Designing a nanobody against a Bacillales amidase domain

The starting design is a nanobody that sits mainly on the loops of an amidase domain-containing protein from Bacillales. CDR1 and CDR2 meet one loop, CDR2 and the framework lie against another, and CDR3 reaches toward nearby helices. All structures and binding effects here are computed from models, not measured.

Target: MTYDRQKAVSYANMWWNKPNPQYIYFGNEDCTNYVSQCLYAGGAPMKYWKDRNTGWWYRFSSPPSYSFSWAVAHSLKVFLEKSISGVKGVPVEHPQQLEAGDVICYDFDGDGRWQHNALVVGFNARGEPLINTHSYNRTHAHWALRDSPAHTAKTKYAFFHIVI

Starting nanobody: QVQLVETGGGLVQPGGSLKLSCAASGSISSMSLVGWYRQAPGKQRELVATMDTIDRTFSEDSVKGRFTISRDNAKNTVYLQMNSLKPEDTAVYYCNAIKFPWRAFEYWGQGTQVTVSS

The predicted pose of the binder on its target:
Amino acid sequence: MTYDRQKAVSYANMWWNKPNPQYIYFGNEDCTNYVSQCLYAGGAPMKYWKDRNTGWWYRFSSPPSYSFSWAVAHSLKVFLEKSISGVKGVPVEHPQQLEAGDVICYDFDGDGRWQHNALVVGFNARGEPLINTHSYNRTHAHWALRDSPAHTAKTKYAFFHIVI
Amino acid sequence: QVQLVETGGGLVQPGGSLKLSCAASGSISSMSLVGWYRQAPGKQRELVATMDTIDRTFSEDSVKGRFTISRDNAKNTVYLQMNSLKPEDTAVYYCNAIKFPWRAFEYWGQGTQVTVSS
């Protein structure tokens, strides 16, 4: 099964400025939930588990339930990095190695706490990735987020090439 | 640290009503999610109702139409209105709040007993 990058990007472009009513919405802390929805729209299989600290999943029950890797920026980063089945993040060193549908994770303070995630949706004329994200809603924004109020001189990035 | 304190539990006859309150020491409006759980003797804790940041509510099927979650951000308080109470609703009810900066911060109250007895 292959990750459908066009479906992930189409989802990202449809929902970058509004919450999808099929999912719970976390307000100012929705970036991971949004990115997880994009990955799922691209065909990333959920990895269900009884424990919220394990796997990557969202159950559409009422009330809904979800893993921390689905909803929490640090947990998604760790999950993608360590995953060996289902959706995986293959780390790359440079943003130019990313493709549409790939994920960038952000440690704005450089302290090992991953605070934000974004989905690559395209590239500018110089070949640099452009991203969509929630919580500060952005579409086709430059990957580095240097204009974000959260950005600091210590900002670190993790670039993940997504594979299923 | 956010502290949550539940009040409003007690003994009630079947068909009766109770309103639970959950006072928070910090801002409820800054939480990613608020909710109520319950735990009956010998059973696992279960999510009863939750509310997202745009005030959409989600309730477990067995309480739909009977229980309503709400909040008052000015008072930093979350509520659970429980109507048409049944003996199977007997449990300790826990208030819960979650905030997602770089990890999940979950905050729990100590619980309030609700007993529905014929």

Numbering is sequential along each chain, with no antibody scheme. The binder's CDR2 hydrogen-bonds to the target backbone between P21 and G27, and its F58 rests on target I24, P63 and P64. In CDR3, F100 lies among target F26, E29, Y66, A71 and V72, while K99 and E106 form salt bridges with target E29 and R52, respectively. Each step edits the working design, the best so far, and is compared with it.

1. Do R to K at position 56 and P to I at position 101 reduce predicted binding? No, they increase it. In CDR2, lysine keeps arginine's hydrogen bonds to the backbone of target P21 and Y23. In CDR3, proline grazes target E29, whereas isoleucine grazes Q115. These similar contacts do not explain the gain. Both edits enter the working design.

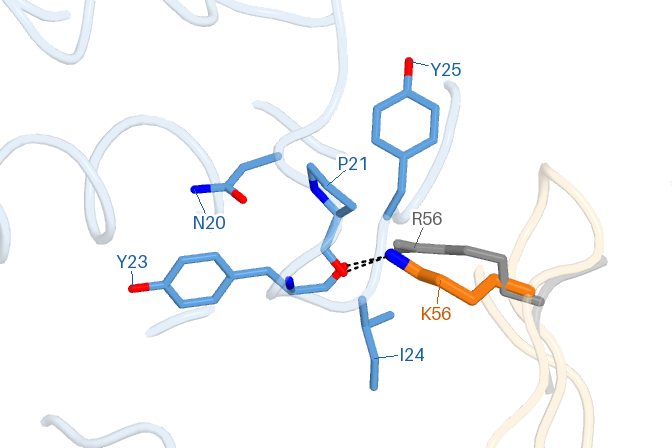
R to K at position 56 near target P21 and Y23, with the old side chain gray, the new one orange and target residues blue. In every panel, a dashed line is a polar contact in that particular model; the text counts only contacts that most of the models share.

2. How does the variant with T to L at position 53 and R to S at position 103 fare? Far worse in the prediction, with no reliable placement on the target. CDR2's T53 hydrogen-bonds to the backbone of target Y25 and G27, while CDR3's R103 only brushes V72. Leucine is bulkier and has no hydroxyl, so it may be the costlier edit. Neither is kept.

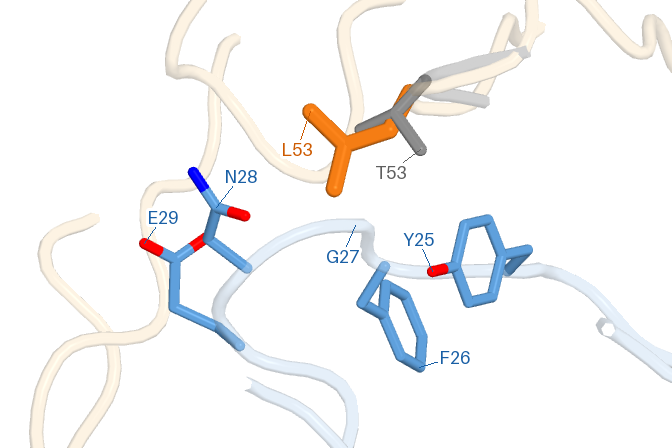
T to L at position 53, laid onto the earlier design's pose, with target Y25, F26 and G27.

3. Is predicted binding better with W to F at position 102 and R to G at position 103? No, much worse. CDR3's W102 lies against target H74, R113 and Q115 and shares a backbone hydrogen bond with H74. The smaller phenylalanine retains only the Q115 contact. Glycine still skims target V72 but may loosen the loop. The pair is dropped.

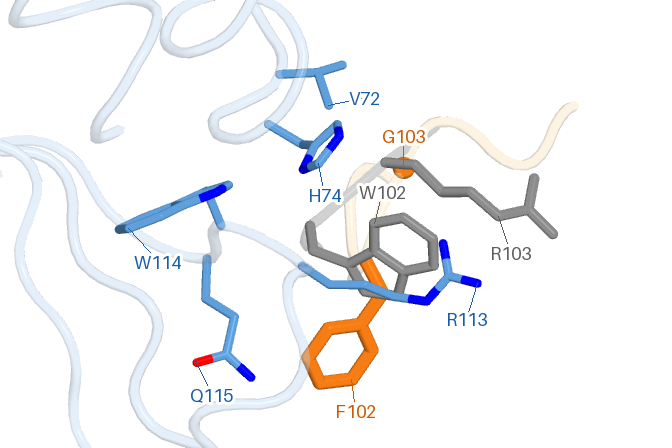
W to F at position 102 and R to G at position 103, with target V72, H74, R113 and Q115.

4. Should we worry that F to L at position 100 and R to K at position 103 might wreck binding? No, they are predicted to enhance it. Leucine keeps target F26 but gives up phenylalanine's packing on E29, Y66, A71 and V72. Lysine, like arginine, hardly reaches V72. The contacts leave the improvement unexplained. Both edits are carried forward.

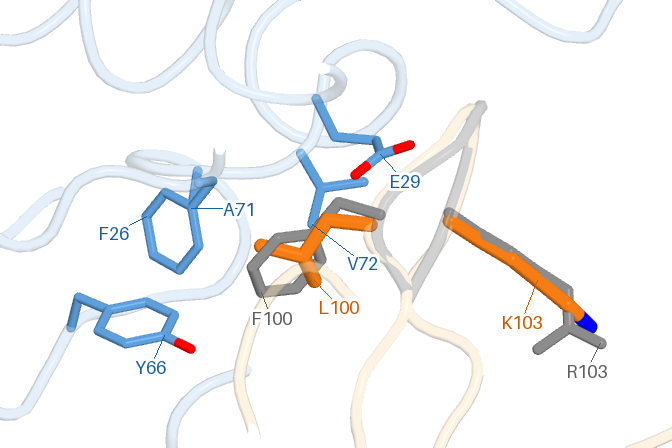
F to L at position 100 and R to K at position 103, with target F26, E29, Y66, A71 and V72.

5. Do D to Y at position 52 and I to Y at position 101 reduce predicted binding? Yes, greatly. CDR2's D52 packs against target Y25 and hydrogen-bonds to its backbone. Tyrosine lies on P63 and P64 instead, the pose shifts, and binder T53 also loses its bonds to Y25. Binder Y101 only brushes target V72 and R113. The large ring at 52 plausibly dislodges CDR2. Both edits are discarded.

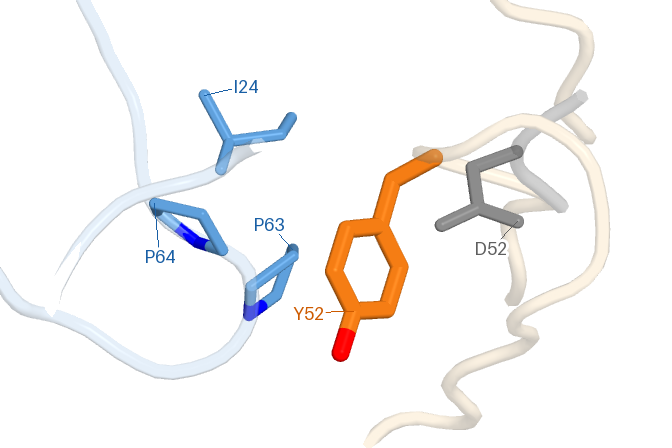
D to Y at position 52, with the old binder laid onto the new pose, near target I24, P63 and P64.

6. How do L to Y at position 33 and F to W at position 58 fare? The prediction is worse. CDR1's L33 contacts target I24, and tyrosine adds F26 and a hydrogen bond to Y66. Tryptophan adds target S62 to phenylalanine's I24, P63 and P64. The extra contacts bring no gain, perhaps because larger rings crowd the interface. The working design stays.

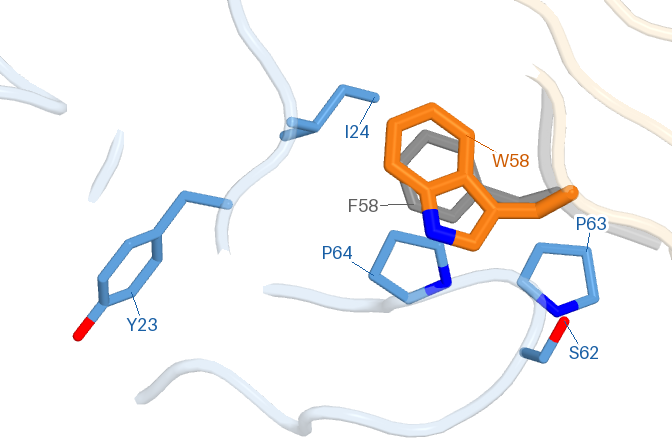
F to W at position 58, with target I24, S62, P63 and P64.

7. Is the binder expected to bind better with F to I at position 58 and E to D at position 106? No, far worse, and its pose is uncertain. Isoleucine replaces the flat ring on target I24, P63 and P64 with a branched chain. Aspartate keeps glutamate's charge but may be too short to reach target R52. Either could be responsible, and neither is retained.

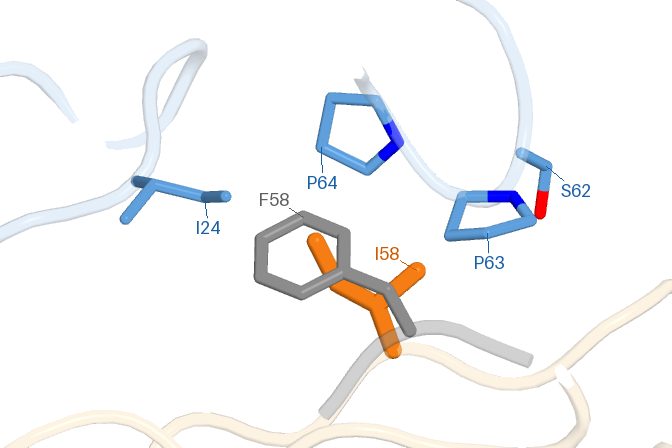
F to I at position 58, with target I24, P63 and P64.

8. Is there reason to worry about I to L at position 101 and A to G at position 104? Yes, binding is predicted to worsen. Isoleucine only skims target E29, V72 and A73, whereas leucine makes a backbone hydrogen bond to E29. However, glycine loses alanine's contact with target F68 and just grazes V72. Losing that methyl group, or loosening CDR3, may outweigh the new bond. Both edits are set aside.

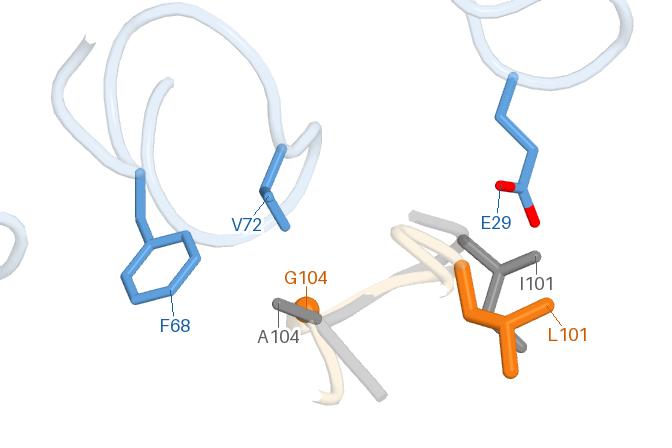
I to L at position 101 and A to G at position 104, with target E29, F68 and V72.

9. Do L to I at position 100 and E to Q at position 106 weaken modelled binding? Yes, they do. Isoleucine adds target E29 and V72 to leucine's F26 contact, but neutral glutamine forfeits the salt bridge and scarcely meets target R52. Binder T53 also loses its backbone-to-backbone bond with target Y25. The missing charge is a plausible cause. Neither edit stays.

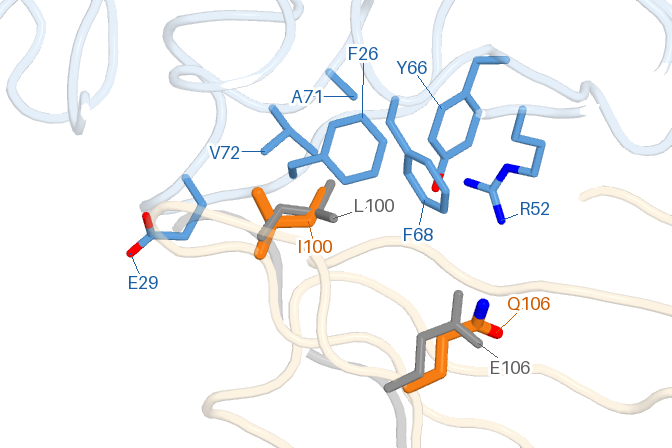
L to I at position 100 and E to Q at position 106, with target F26, E29, R52 and V72.

10. How do F to T at position 58 and S to Q at position 59 compare? They fare about equally in the prediction. Threonine keeps target P63 and P64 but leaves I24, and binder T50 gains contact with P63. Glutamine preserves serine's backbone hydrogen bond to target S62, although binder K56 and K64 lose their bonds to P21 and S62, respectively. The ring at 58 appears dispensable, but the working design is unchanged.

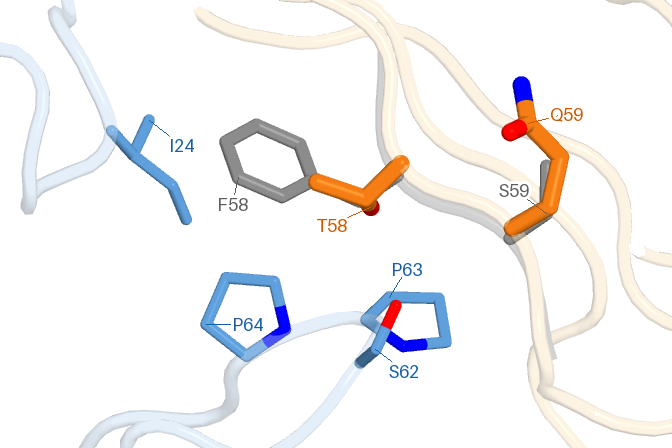
F to T at position 58 and S to Q at position 59, with target I24, S62, P63 and P64.

11. Is predicted binding better with S to A at position 32 and F to S at position 58? Yes, better. In CDR1, alanine keeps target F26 and trades serine's hydrogen bond to E29 for packing. Serine at 58 leaves target I24 and P64, keeps P63 and hydrogen-bonds to S62. Binder T50 now meets P63, and L100 makes a backbone bond to E29. Smaller side chains may let the surfaces settle together. Both edits join the working design.

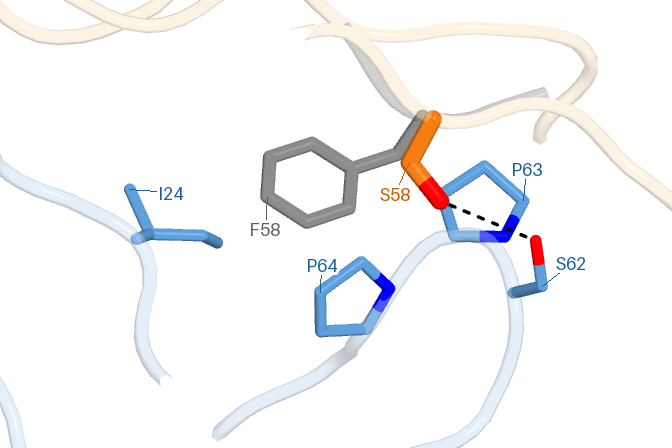
F to S at position 58, with target I24, S62, P63 and P64.

12. Should S to H at position 58 and A to L at position 104 worry us? Yes, predicted binding falls. Histidine covers target P63 and P64 but lacks serine's bond to S62. Leucine meets target F68 as alanine does, yet the salt bridge from binder E106 to target R52 disappears. Either lost polar contact could matter. The edits are dropped.

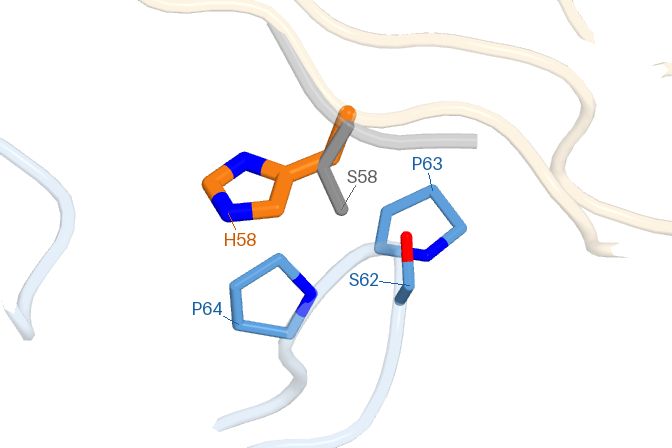
S to H at position 58, with target S62, P63 and P64.

13. Do A to S at position 32 and S to R at position 58 reduce predicted binding? Yes, they reduce it. Serine at 32 regains its hydrogen bond to target E29. Arginine trades the S62 bond for one to the target's Y23 backbone and spreads over I24, P63 and P64. Binder T53, K56 and K64 lose bonds to target Y25, Y23 and S62, respectively, suggesting that arginine disturbs its neighbours. Neither edit is kept.

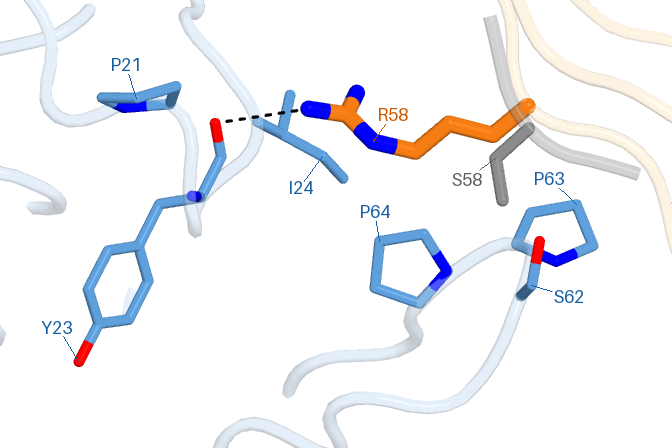
S to R at position 58, with target Y23, I24, S62, P63 and P64.

14. How do L to W at position 33 and K to D at position 99 fare? Far worse in the model, which yields no dependable pose. Tryptophan may be too large for leucine's place against target I24 and F26. Aspartate replaces the salt-bridge partner of target E29 with a like charge that probably repels it. The working design stands.

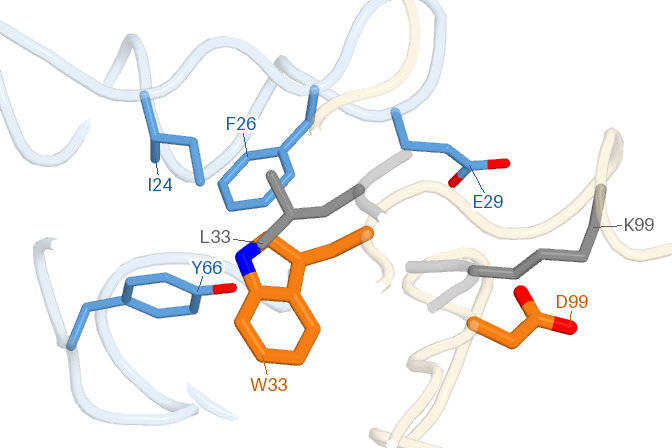
L to W at position 33 and K to D at position 99, with target I24, F26 and E29.

15. Does predicted binding improve with K to S at position 56 and E to W at position 106? No, it worsens. The short serine makes no lasting contact, whereas lysine reaches the backbone of target P21 and Y23. Tryptophan lies against target R52 and F68 but cannot form glutamate's salt bridge. The added packing seems not to repay these losses, and both edits are left behind.

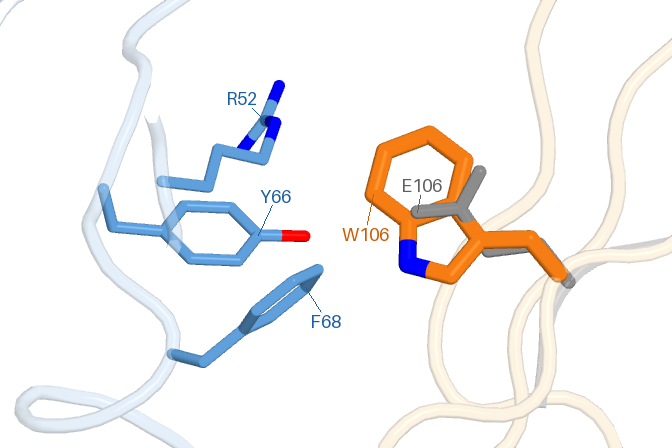
E to W at position 106, with target R52, Y66 and F68.

16. Might A to P at position 32 and L to V at position 33 wreck binding? Yes, it is predicted to fall sharply. Proline still meets target F26 and E29, and valine still meets I24 and F26. Binder S58 loses its bond to target S62, but the contacts hardly explain so large a drop. Proline may strain the CDR1 backbone. Neither edit is adopted.

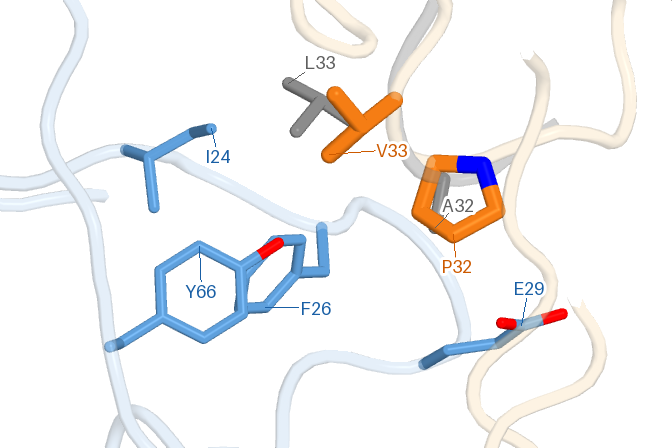
A to P at position 32 and L to V at position 33, with target I24, F26 and E29.

17. Do D to E at position 52 and S to Q at position 58 lower predicted binding? Yes, they lower it. Glutamine keeps target S62 and P63 and adds P64. Glutamate lies on target I24 and Y25 but lacks aspartate's bond to the Y25 backbone. Binder T53 loses its Y25 bonds too, and L33 leaves target F26. As with tyrosine, a longer side chain at 52 seems to unseat CDR2. Both edits are discarded.

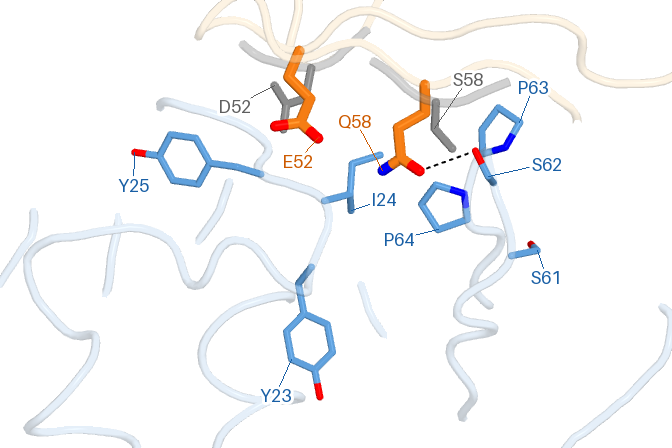
S to Q at position 58 and D to E at position 52, with target I24, Y25, S62, P63 and P64.

18. How do A to P at position 32 and L to G at position 100 fare? The prediction is far worse, with no trustworthy pose. Both original residues contact target F26 and E29. Glycine removes the side chain resting on F26, while proline may again distort CDR1. The working design is unchanged.

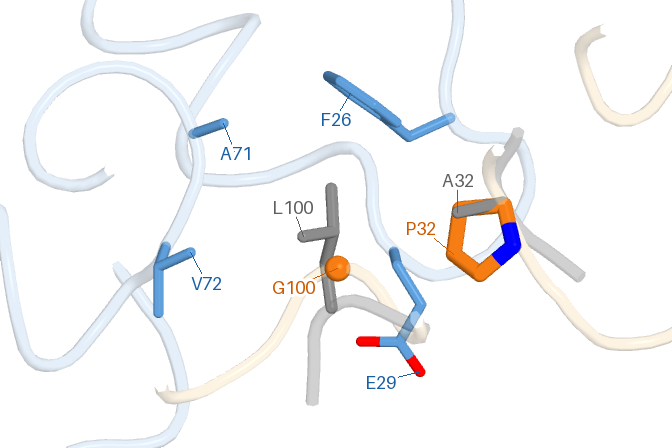
A to P at position 32 and L to G at position 100, with target F26 and E29.

The best design comes from step 11 and carries A32, K56, S58, L100, I101 and K103. It is predicted to bind far better than the start, with a confidently modelled interface.

Final nanobody: QVQLVETGGGLVQPGGSLKLSCAASGSISSMALVGWYRQAPGKQRELVATMDTIDKTSSEDSVKGRFTISRDNAKNTVYLQMNSLKPEDTAVYYCNAIKLIWKAFEYWGQGTQVTVSS

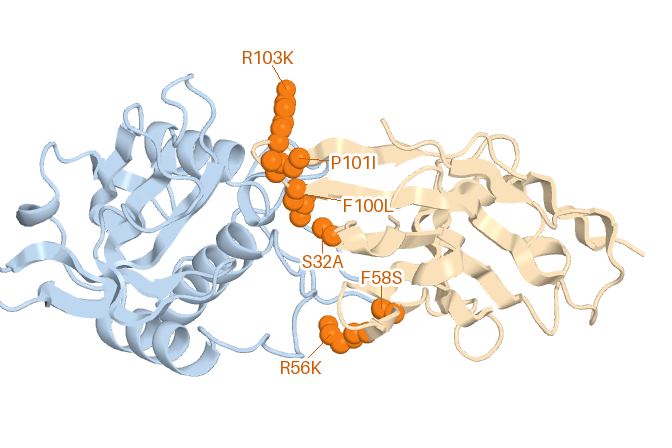
The whole final complex, with the target pale blue, the binder pale orange and side chains that differ from the start as orange spheres.

Because the edits come in pairs, preferences at single positions remain inferences. The predictions favor compact polar residues at binder D52 and T53, bonding to the target backbone at Y25 and G27, and a long donor at K56 to reach P21 and Y23. Around target I24 and F26, they favor modest hydrophobic side chains at binder A32, L33 and L100. Beside target S62 and P63, small polar S58 does best, in company with A32.

In CDR3, the predictions favor binder K99 opposite target E29, a full-length acid at E106 opposite target R52, the broad ring of W102 on target H74, R113 and Q115, and small A104 on target F68. They weigh against proline at binder position 32, large rings at 33, longer side chains at 52, glycine at 100, 103 or 104, and breaking either salt bridge. They also give little reason to add bulk for extra contacts, especially where it costs existing hydrogen bonds.